Designing an antibody against a Toprim domain protein

The target is a Toprim domain-containing protein from Ferroacidibacillus organovorans: MRAVVIVEGKKDRERILPLLREDIDVLCTFGIPTHQRVMEIHARVQNDELFVFTDSDDVGKRIRGMLAEEFPEAIHLHTKREYDGVEHTPPEFLFQLFEKHEIAKT

The starting antibody Fv, numbered sequentially along each chain, is: VH: QVQLQQPGAELVKPGASVKLSCKASGYIFTHYAMNWVKQRPGQGLEWIGNVDPDYGEANYNEKFKNKATLTVDTSSSTAYMQLSSLTSDDSAFYYCVRRLGSRRTYWGQGTLVTVSA VL: EIVMTQAAPSVPVTPGESVSISCRSSKSALTIFGFSNLNWFLQRPGQSPQLLIYRASNRASGVPDRFSGSGSETAFTLRTSRVEAEDVGVYYCMQSVQGLATFGSGTKLELK

Modelled complex:
Amino acid sequence: MRAVVIVEGKKDRERILPLLREDIDVLCTFGIPTHQRVMEIHARVQNDELFVFTDSDDVGKRIRGMLAEEFPEAIHLHTKREYDGVEHTPPEFLFQLFEKHEIAKT
Amino acid sequence: QVQLQQPGAELVKPGASVKLSCKASGYIFTHYAMNWVKQRPGQGLEWIGNVDPDYGEANYNEKFKNKATLTVDTSSSTAYMQLSSLTSDDSAFYYCVRRLGSRRTYWGQGTLVTVSA
Amino acid sequence: EIVMTQAAPSVPVTPGESVSISCRSSKSALTIFGFSNLNWFLQRPGQSPQLLIYRASNRASGVPDRFSGSGSETAFTLRTSRVEAEDVGVYYCMQSVQGLATFGSGTKLELK
């Protein structure tokens, strides 16, 4: 199962990429995405499974809501608010989350 | 292969309740919201609502908010819709539909509910 | 509240004919990024509906390339360039914006 995971920024990507299967791509919105960025995401995703993994703060929830409307098929992953973002989420928590969704590194 | 198993028919009396089932297989059940759609014989489609099986939240069409209750049992990969206070207007096909509104949409075969004395 | 209108309740066709089916939304069907999340379904006699087109113009897996979708915002069209017997059925448009789904009234494609 090929997949794409959308995160907010490069530090989020750097955090999760080593914990994901080798054939999974991670894309960044770089804040609130523009129309152009959304076009690029559509072009990359095509028939792949799509995961949205933004932060649990107000900005991350806003980005998630915008992506949920644009990509109704997306599967939503959540970190805990106390971890202060995807980039700071403990590796054990991330691995268990990714295992549950069958995207963890083997 | 994705499958959504629904009973073929349910015969119920006016004023009663019925709980319709939709058993999913061939995919990770918690990945996609389950939707329910009503279709009276020979007529159009009406969206009832959906439920997110991972987080348990349901959203309802206002028209059905006091008629339908959507739930899931994650351990059995089964979605349920309870219809209450049945009348003849509730006689229809009821479809479960995986992730309606996306390229991942998949329809069950539907359950024919007949409300008759 | 959004109303989806399909003005033609039925369209009689001859096999091999090209046909267009229209759908109008009472309000903009654009997402906040400017894309239209409009879907088309075909319900063949005695069957449940199946997805034909998603996001206004993208064919679902296994759908023949004679089907195409176009339009944006409030006006949408499904076209098939060469009708075949298997294309008989009822075509529904549906919008899903902000988590709510609304179906059009349906257009029945009939062979004559």
């Amino acid at each position: 199962m090929r997949a794409v995971v959308i995160v907010e920024g490069k530090k989020d990507r750097e955090r999760i990429l080593p914990l994901l299967r080798e054939d999974i791509d991670v894309l960044c919105t770089f804040g609130i995405p523009t129309h152009q960025r959304v076009m690029e995401i559509h072009a990359r995703v095509q028939n792949d499974e799509l995961f949205v993994f933004t932060d649990s703060d107000d900005v991350g929830k806003r980005i998630r809501g915008m992506l949920a409307e644009e990509f109704p098929e997306a599967i939503h992953l959540h970190t805990k608010r106390e971890y202060d973002g995807v980039e700071h989420t403990p590796p054990e928590f991330l691995f268990q989350l990714f295992e549950k969704h069958e995207i963890a590194k083997t | 292969q994705v499958q959504l198993q629904q009973p073929g028919a349910e015969l119920v009396k006016p004023g009663a309740s019925v709980k319709l089932s939709c058993k999913a297989s061939g995919y990770i059940f918690t990945h996609y919201a389950m939707n329910w759609v009503k279709q009276r014989p020979g007529q159009g489609l009406e969206w009832i609502g959906n439920v997110d099986p991972d987080y348990g939240e349901a959203n309802y069409n206002e028209k059905f908010k006091n008629k339908a209750t959507l739930t899931v049992d994650t351990s059995s990969s089964t979605a349920y819709m309870q219809l209450s206070s049945l009348t003849s207007d509730d006689s229809a096909f009821y479809y479960c539909v995986r992730r309606l509104g996306s390229r991942r949409t998949y329809w069950g075969q539907g359950t024919l509910v007949t409300v008759s004395a | 509240e959004i109303v989806m209108t399909q003005a033609a309740p039925s369209v009689p066709v001859t096999p091999g004919e090209s046909v267009s089916i229209s759908c109008r939304s009472s309000k903009s069907a654009l997402t906040i990024f400017g894309f239209s999340n409009l879907n088309w379904f075909l319900q063949r006699p005695g069957q449940s509906p199946q997805l034909l087109i998603y996001r206004a113009s993208n064919r679902a897996s296994g759908v023949p390339d004679r089907f195409s979708g176009s339009g944006s915002e409030t006006a949408f069209t499904l076209r098939t360039s060469r009708v075949e017997a298997e294309d008989v059925g009822v075509y529904y448009c549906m919008q899903s914006v902000q988590g709510l789904a609304t179906f059009g009234s349906g257009t029945k494609l009939e062979l004559k």

All structures here are modeled, and every effect on binding is an estimate that no experiment has tested.

We begin with D to Y at heavy position 54, R to K at heavy 99, and F to W at light 33. Heavy D54 grazes target K100, heavy R99 engages target P72 and E73, and light F33 nestles among target P33, H35, V38, M66 and E70. Could these changes weaken the interaction? Yes, the prediction is far weaker. The model cannot place the antibody reliably, so we cannot single out a cause.

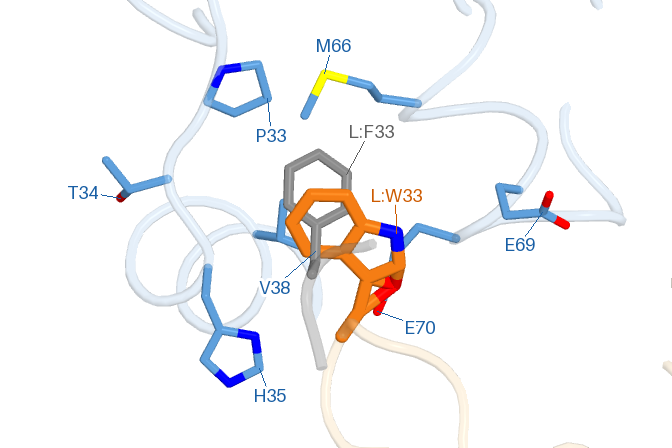
Light F to W at 33 near target P33, V38, M66 and E70, with the old side chain gray, the new orange and target residues blue. Throughout, dashed lines are the polar contacts of just the one model drawn; some don't hold up in repeat predictions, and the text doesn't count them.

Heavy G101, in CDR-H3, only brushes target P72. So if I introduce G to Y at position 101, does predicted binding go down? No, it goes up. The tyrosine lies against target P72 and E73, and the backbone of heavy residues 100 to 102 now hydrogen bonds to E73. The ring probably fills unused space and helps seat the loop. This variant becomes the parent sequence, on which we build.

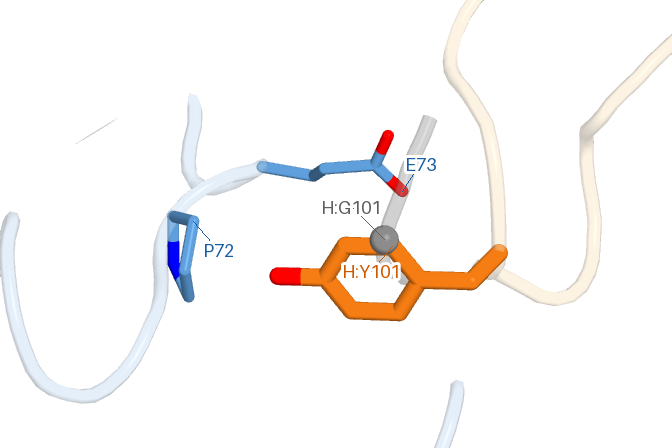
Heavy G to Y at 101 beside target P72 and E73.

Heavy R103 touches target N47 and forms a salt bridge with D48, while light I32 rests against target M66 and E69. Suppose someone swapped in R to S at heavy 103 and I to R at light 32. Would that be an upgrade? Yes, a predicted upgrade, and we keep both. The serine hydrogen bonds to target N47. The arginine still reaches M66 and pairs its charge with E69, plausibly suiting this acidic helix, though the two changes share the credit.

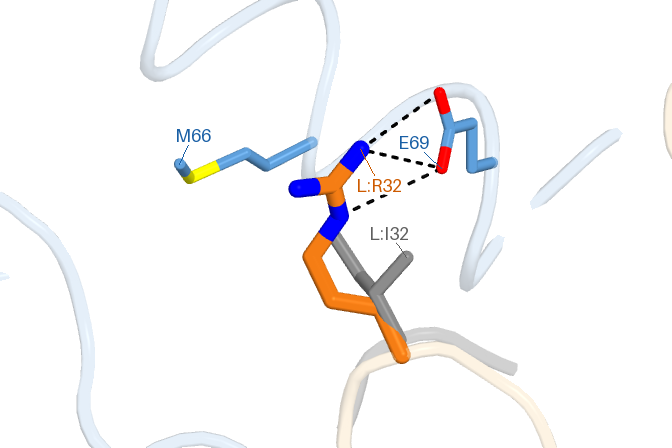
Light I to R at 32 beside target M66 and E69.

Now take F to Y at light position 33 and F to L at light 35. Both CDR-L1 rings contact target H35, V38 and E70, with light F35 also covering M39 and H42. How should this variant rank against the parent sequence? Far below it in predicted binding. The tyrosine gains a hydrogen bond to target P33's backbone, but the leucine retains only M39 and H42. Lost coverage or an awkward hydroxyl could be responsible.

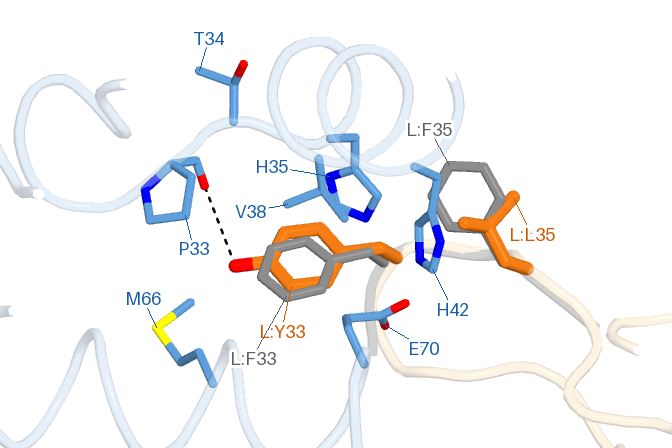
Light F to Y at 33 and F to L at 35 among target P33, H35, V38, H42, M66 and E70.

The next round changes heavy CDR-H1: I to V at position 28, H to N at 31, and A to Y at 33. Heavy I28 meets target H101 and E102, heavy H31 meets F51, I75 and H101, and heavy A33 has no lasting contact. Could this weaken the interaction? Unlikely; it is expected to strengthen it, so all three stay. The valine keeps the same partners, the asparagine hydrogen bonds to target E49 and H101, and the tyrosine reaches E73 and I75. The added bonds and surface may both help.

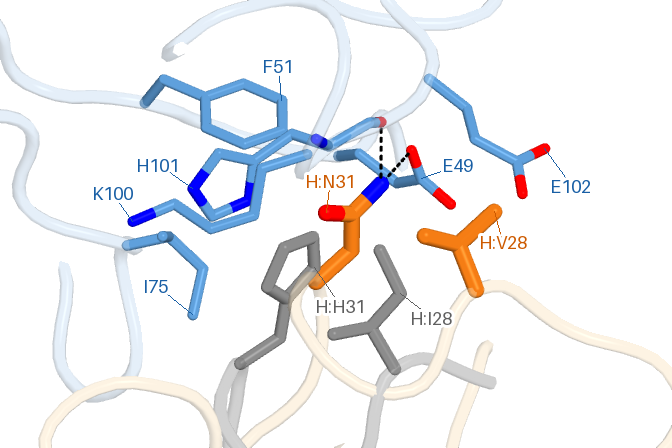
Heavy H to N at 31 and I to V at 28 near target E49, F51, H101 and E102.

Heavy N31 now links target E49 and H101 beside F51. If I introduce N to Y at position 31, does predicted binding go down? Yes, it drops sharply, and no dependable complex emerges. Perhaps the long tyrosine cannot fit where a compact amide bonds in two directions.

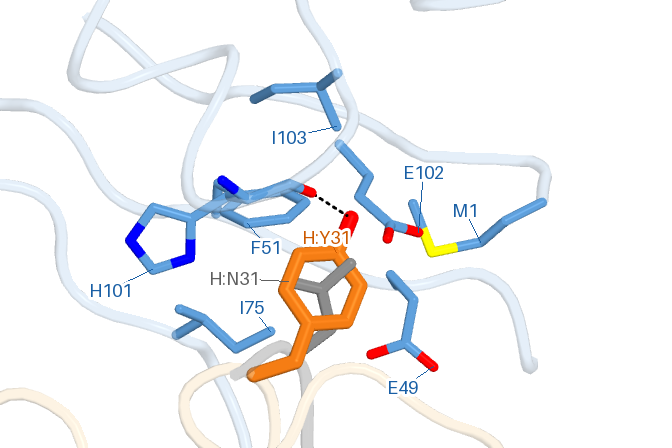
Heavy N to Y at 31 near target E49, F51, I75 and H101.

Heavy N35 and the backbone of heavy L100 both hydrogen bond to target E73. Suppose we swapped in N to T at position 35 and L to F at 100. Would that be an upgrade? No, a large predicted downgrade. The backbone bond survives, but threonine hardly reaches E73, and heavy R99 loses contact with it. A loosened hold on this glutamate seems likely, though neither change is isolated.

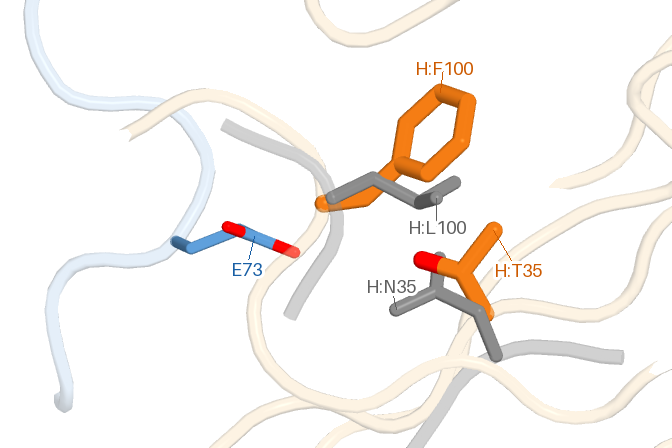
Heavy N to T at 35 and L to F at 100 around target E73.

Consider Y to V at heavy position 32 with Y to P at light 54. The heavy tyrosine hydrogen bonds to target E49; the light one, in the framework, skims Q46 and N47. Where should this variant rank? Below the parent sequence, the model says. Valine scarcely meets E49, and proline makes no stable contact. The missing hydrogen bond may matter, or proline may strain the framework.

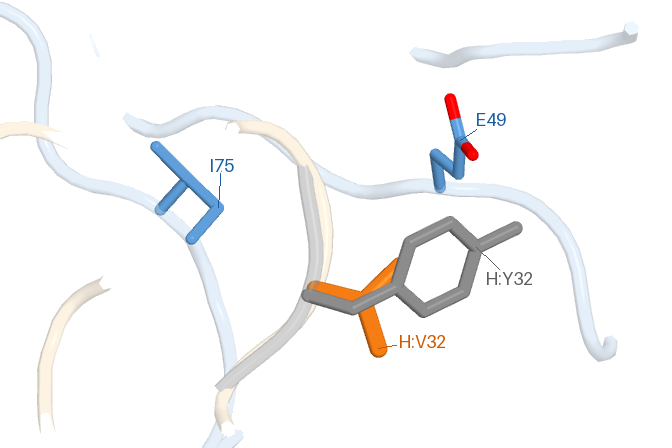
Heavy Y to V at 32 near target E49 and I75.

In the parent sequence, light F35 touches target M39, H42 and E70. Could F to W at position 35 weaken the interaction? Yes, the model suggests it does. Tryptophan keeps M39 and H42 but misses E70, perhaps because its larger ring must sit differently.

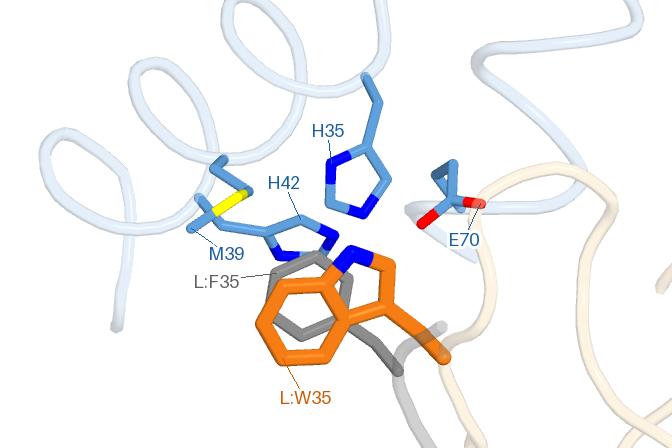
Light F to W at 35 beside target H35, M39, H42 and E70.

Heavy Y32 leans on target E49 and hydrogen bonds to it. So if I introduce Y to F at position 32, does computed binding go down? Yes, steeply. Phenylalanine merely brushes target I75, and heavy N31 also loses its bond to E49. Heavy R99 gains a salt bridge there, evidently without compensating. Since only a hydroxyl is removed, that group appears to organize this patch.

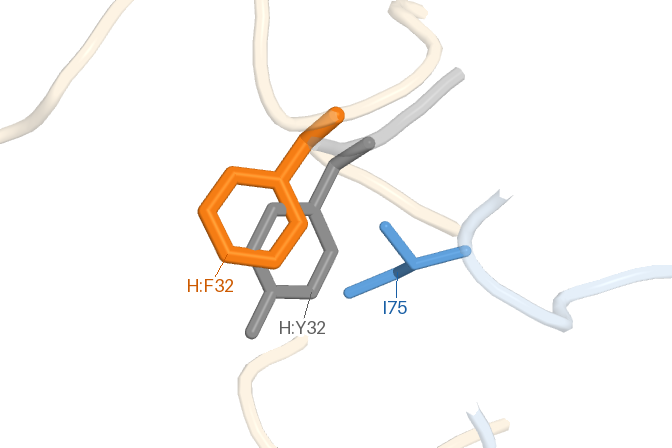
Heavy Y to F at 32 near target I75.

Heavy T30 hydrogen bonds to target K100's backbone and, through its own backbone, to H101. Suppose someone swapped in T to I at position 30. Would that be an upgrade? Yes, in the prediction, and it joins the parent sequence. Isoleucine rests against both residues, and heavy D54 gains a hydrogen bond to target H101. Nonpolar contact with the lysine's carbon chain and the histidine ring may outweigh exposed hydrogen bonds.

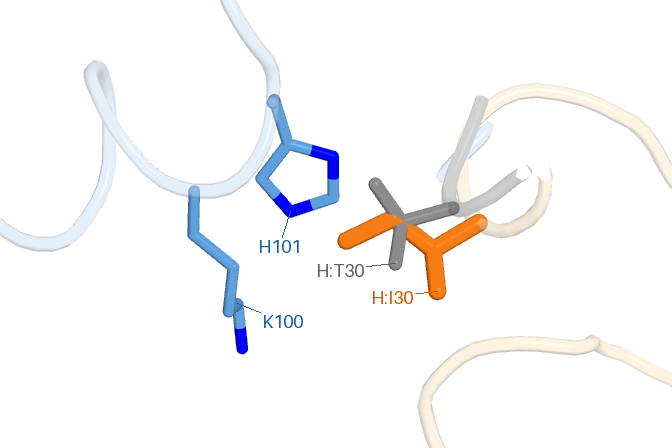
Heavy T to I at 30 beside target K100 and H101.

Next come N to D at heavy position 31, S to H at light 96, and G to R at light 99. Heavy N31 bonds to target E49 and H101, while both light residues graze target P72. How should this variant rank? Far below the parent sequence in predicted binding, with no trustworthy placement. Aspartate could repel E49, but the bulkier light residues might equally crowd the interface.

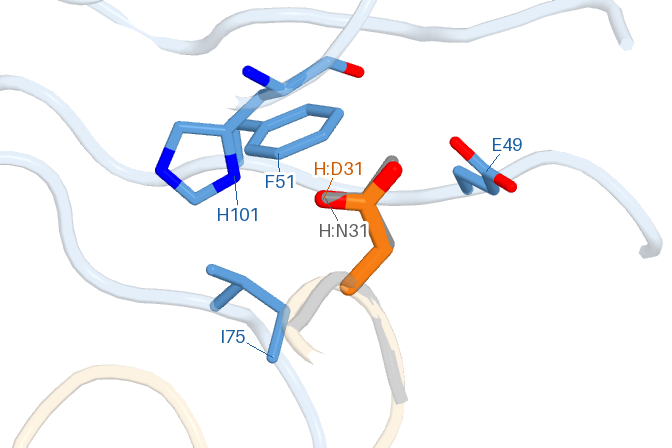
Heavy N to D at 31 near target E49, F51, I75 and H101.

Heavy Y32 hydrogen bonds to target E49, and heavy R104 to the backbone of target N47. Could Y to R at position 32 with R to I at 104 weaken the interaction? Yes, weaker binding is expected. Each still touches its partner, but both hydrogen bonds vanish, which may explain the loss. Despite its charge, the new arginine forms no salt bridge with E49.

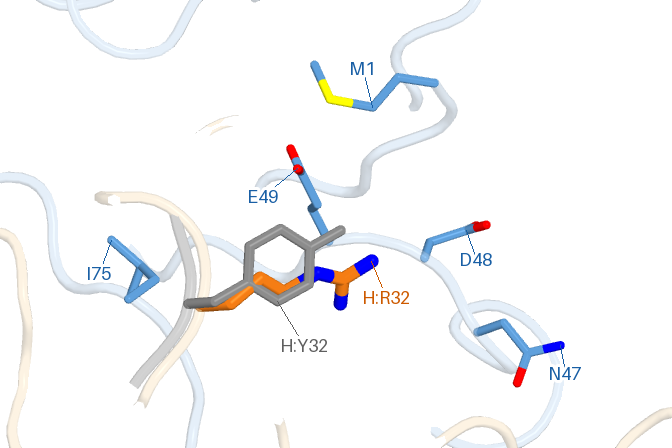
Heavy Y to R at 32 near target N47, D48 and E49.

Light N37 sits at the fringe of target E69, E70 and P72. If I introduce N to T at position 37, does predicted binding go down? Yes, it drops. Threonine has no regular contact, light R32 leaves target M66, and light F33 leaves target P33. The asparagine may help position its loop.

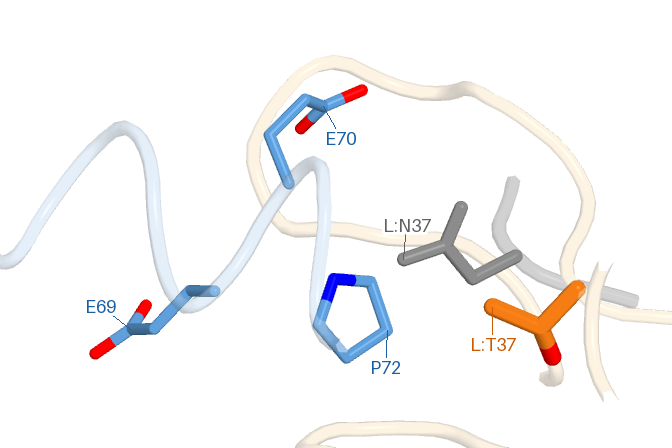
Light N to T at 37 near target E69, E70 and P72.

Heavy L100 bonds to target E73 through its backbone. Suppose we swapped in L to R at position 100. Would that be an upgrade? No, a modeled downgrade. Arginine hydrogen bonds to the backbones of target L50 and E73, but heavy R99 and Y101 lose their hold on E73. The new bonds seem to cost the loop its fit.

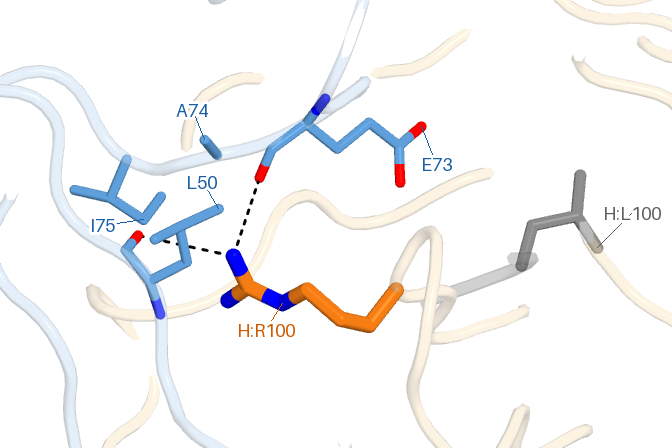
Heavy L to R at 100 near target L50, E73, A74 and I75.

Light F35 spans target H35, V38, M39, H42 and E70. How should a variant with F to S at position 35 rank? Level with the parent sequence in predicted binding, so the phenylalanine stays. Serine trades all that packing for a hydrogen bond to E70. Leucine and tryptophan both lost E70, suggesting that reaching it matters more than size.

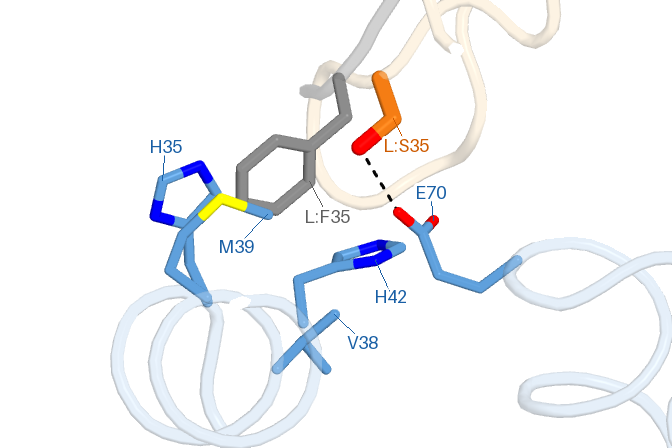
Light F to S at 35 beside target H35, V38, M39, H42 and E70.

The best design carries heavy V28, I30, N31, Y33, Y101 and S103 with light R32. Its interface is modeled confidently, and its predicted binding is far better than at the start: VH: QVQLQQPGAELVKPGASVKLSCKASGYVFINYYMNWVKQRPGQGLEWIGNVDPDYGEANYNEKFKNKATLTVDTSSSTAYMQLSSLTSDDSAFYYCVRRLYSSRTYWGQGTLVTVSA VL: EIVMTQAAPSVPVTPGESVSISCRSSKSALTRFGFSNLNWFLQRPGQSPQLLIYRASNRASGVPDRFSGSGSETAFTLRTSRVEAEDVGVYYCMQSVQGLATFGSGTKLELK

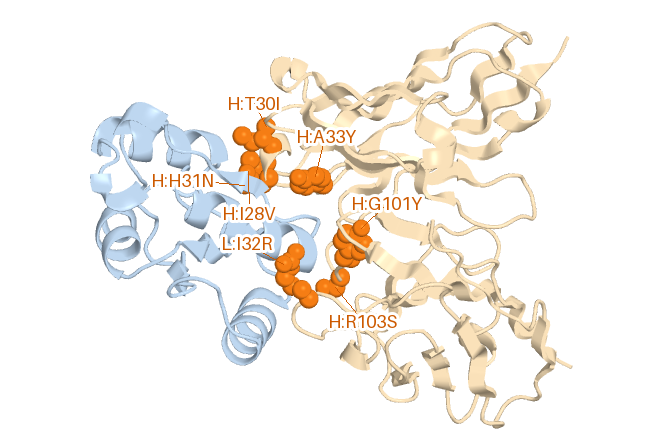
The final complex, with the target pale blue, the binder pale orange and changed side chains as orange spheres.

So what does this target want? The predictions favor precisely placed hydrogen bonds to its glutamates, with packing around them. Target E49 is served by a compact amide at heavy 31 and, most clearly, the tyrosine hydroxyl at heavy 32. Target E73 is held by heavy N35 and the CDR-H3 backbone, flanked by tyrosines at heavy 33 and 101. Target K100 and H101 prefer a nonpolar side chain at heavy 30. On the helices, the favored set is arginine at light 32 for target E69, phenylalanine at light 33 for V38 and M66, and a residue at light 35 that reaches E70.

The predictions argue against tyrosine at heavy 31, removing the hydroxyl at heavy 32, tryptophan at light 35 and threonine at light 37. They also warn against adding arginine, as at heavy 100, simply because the surface nearby is acidic.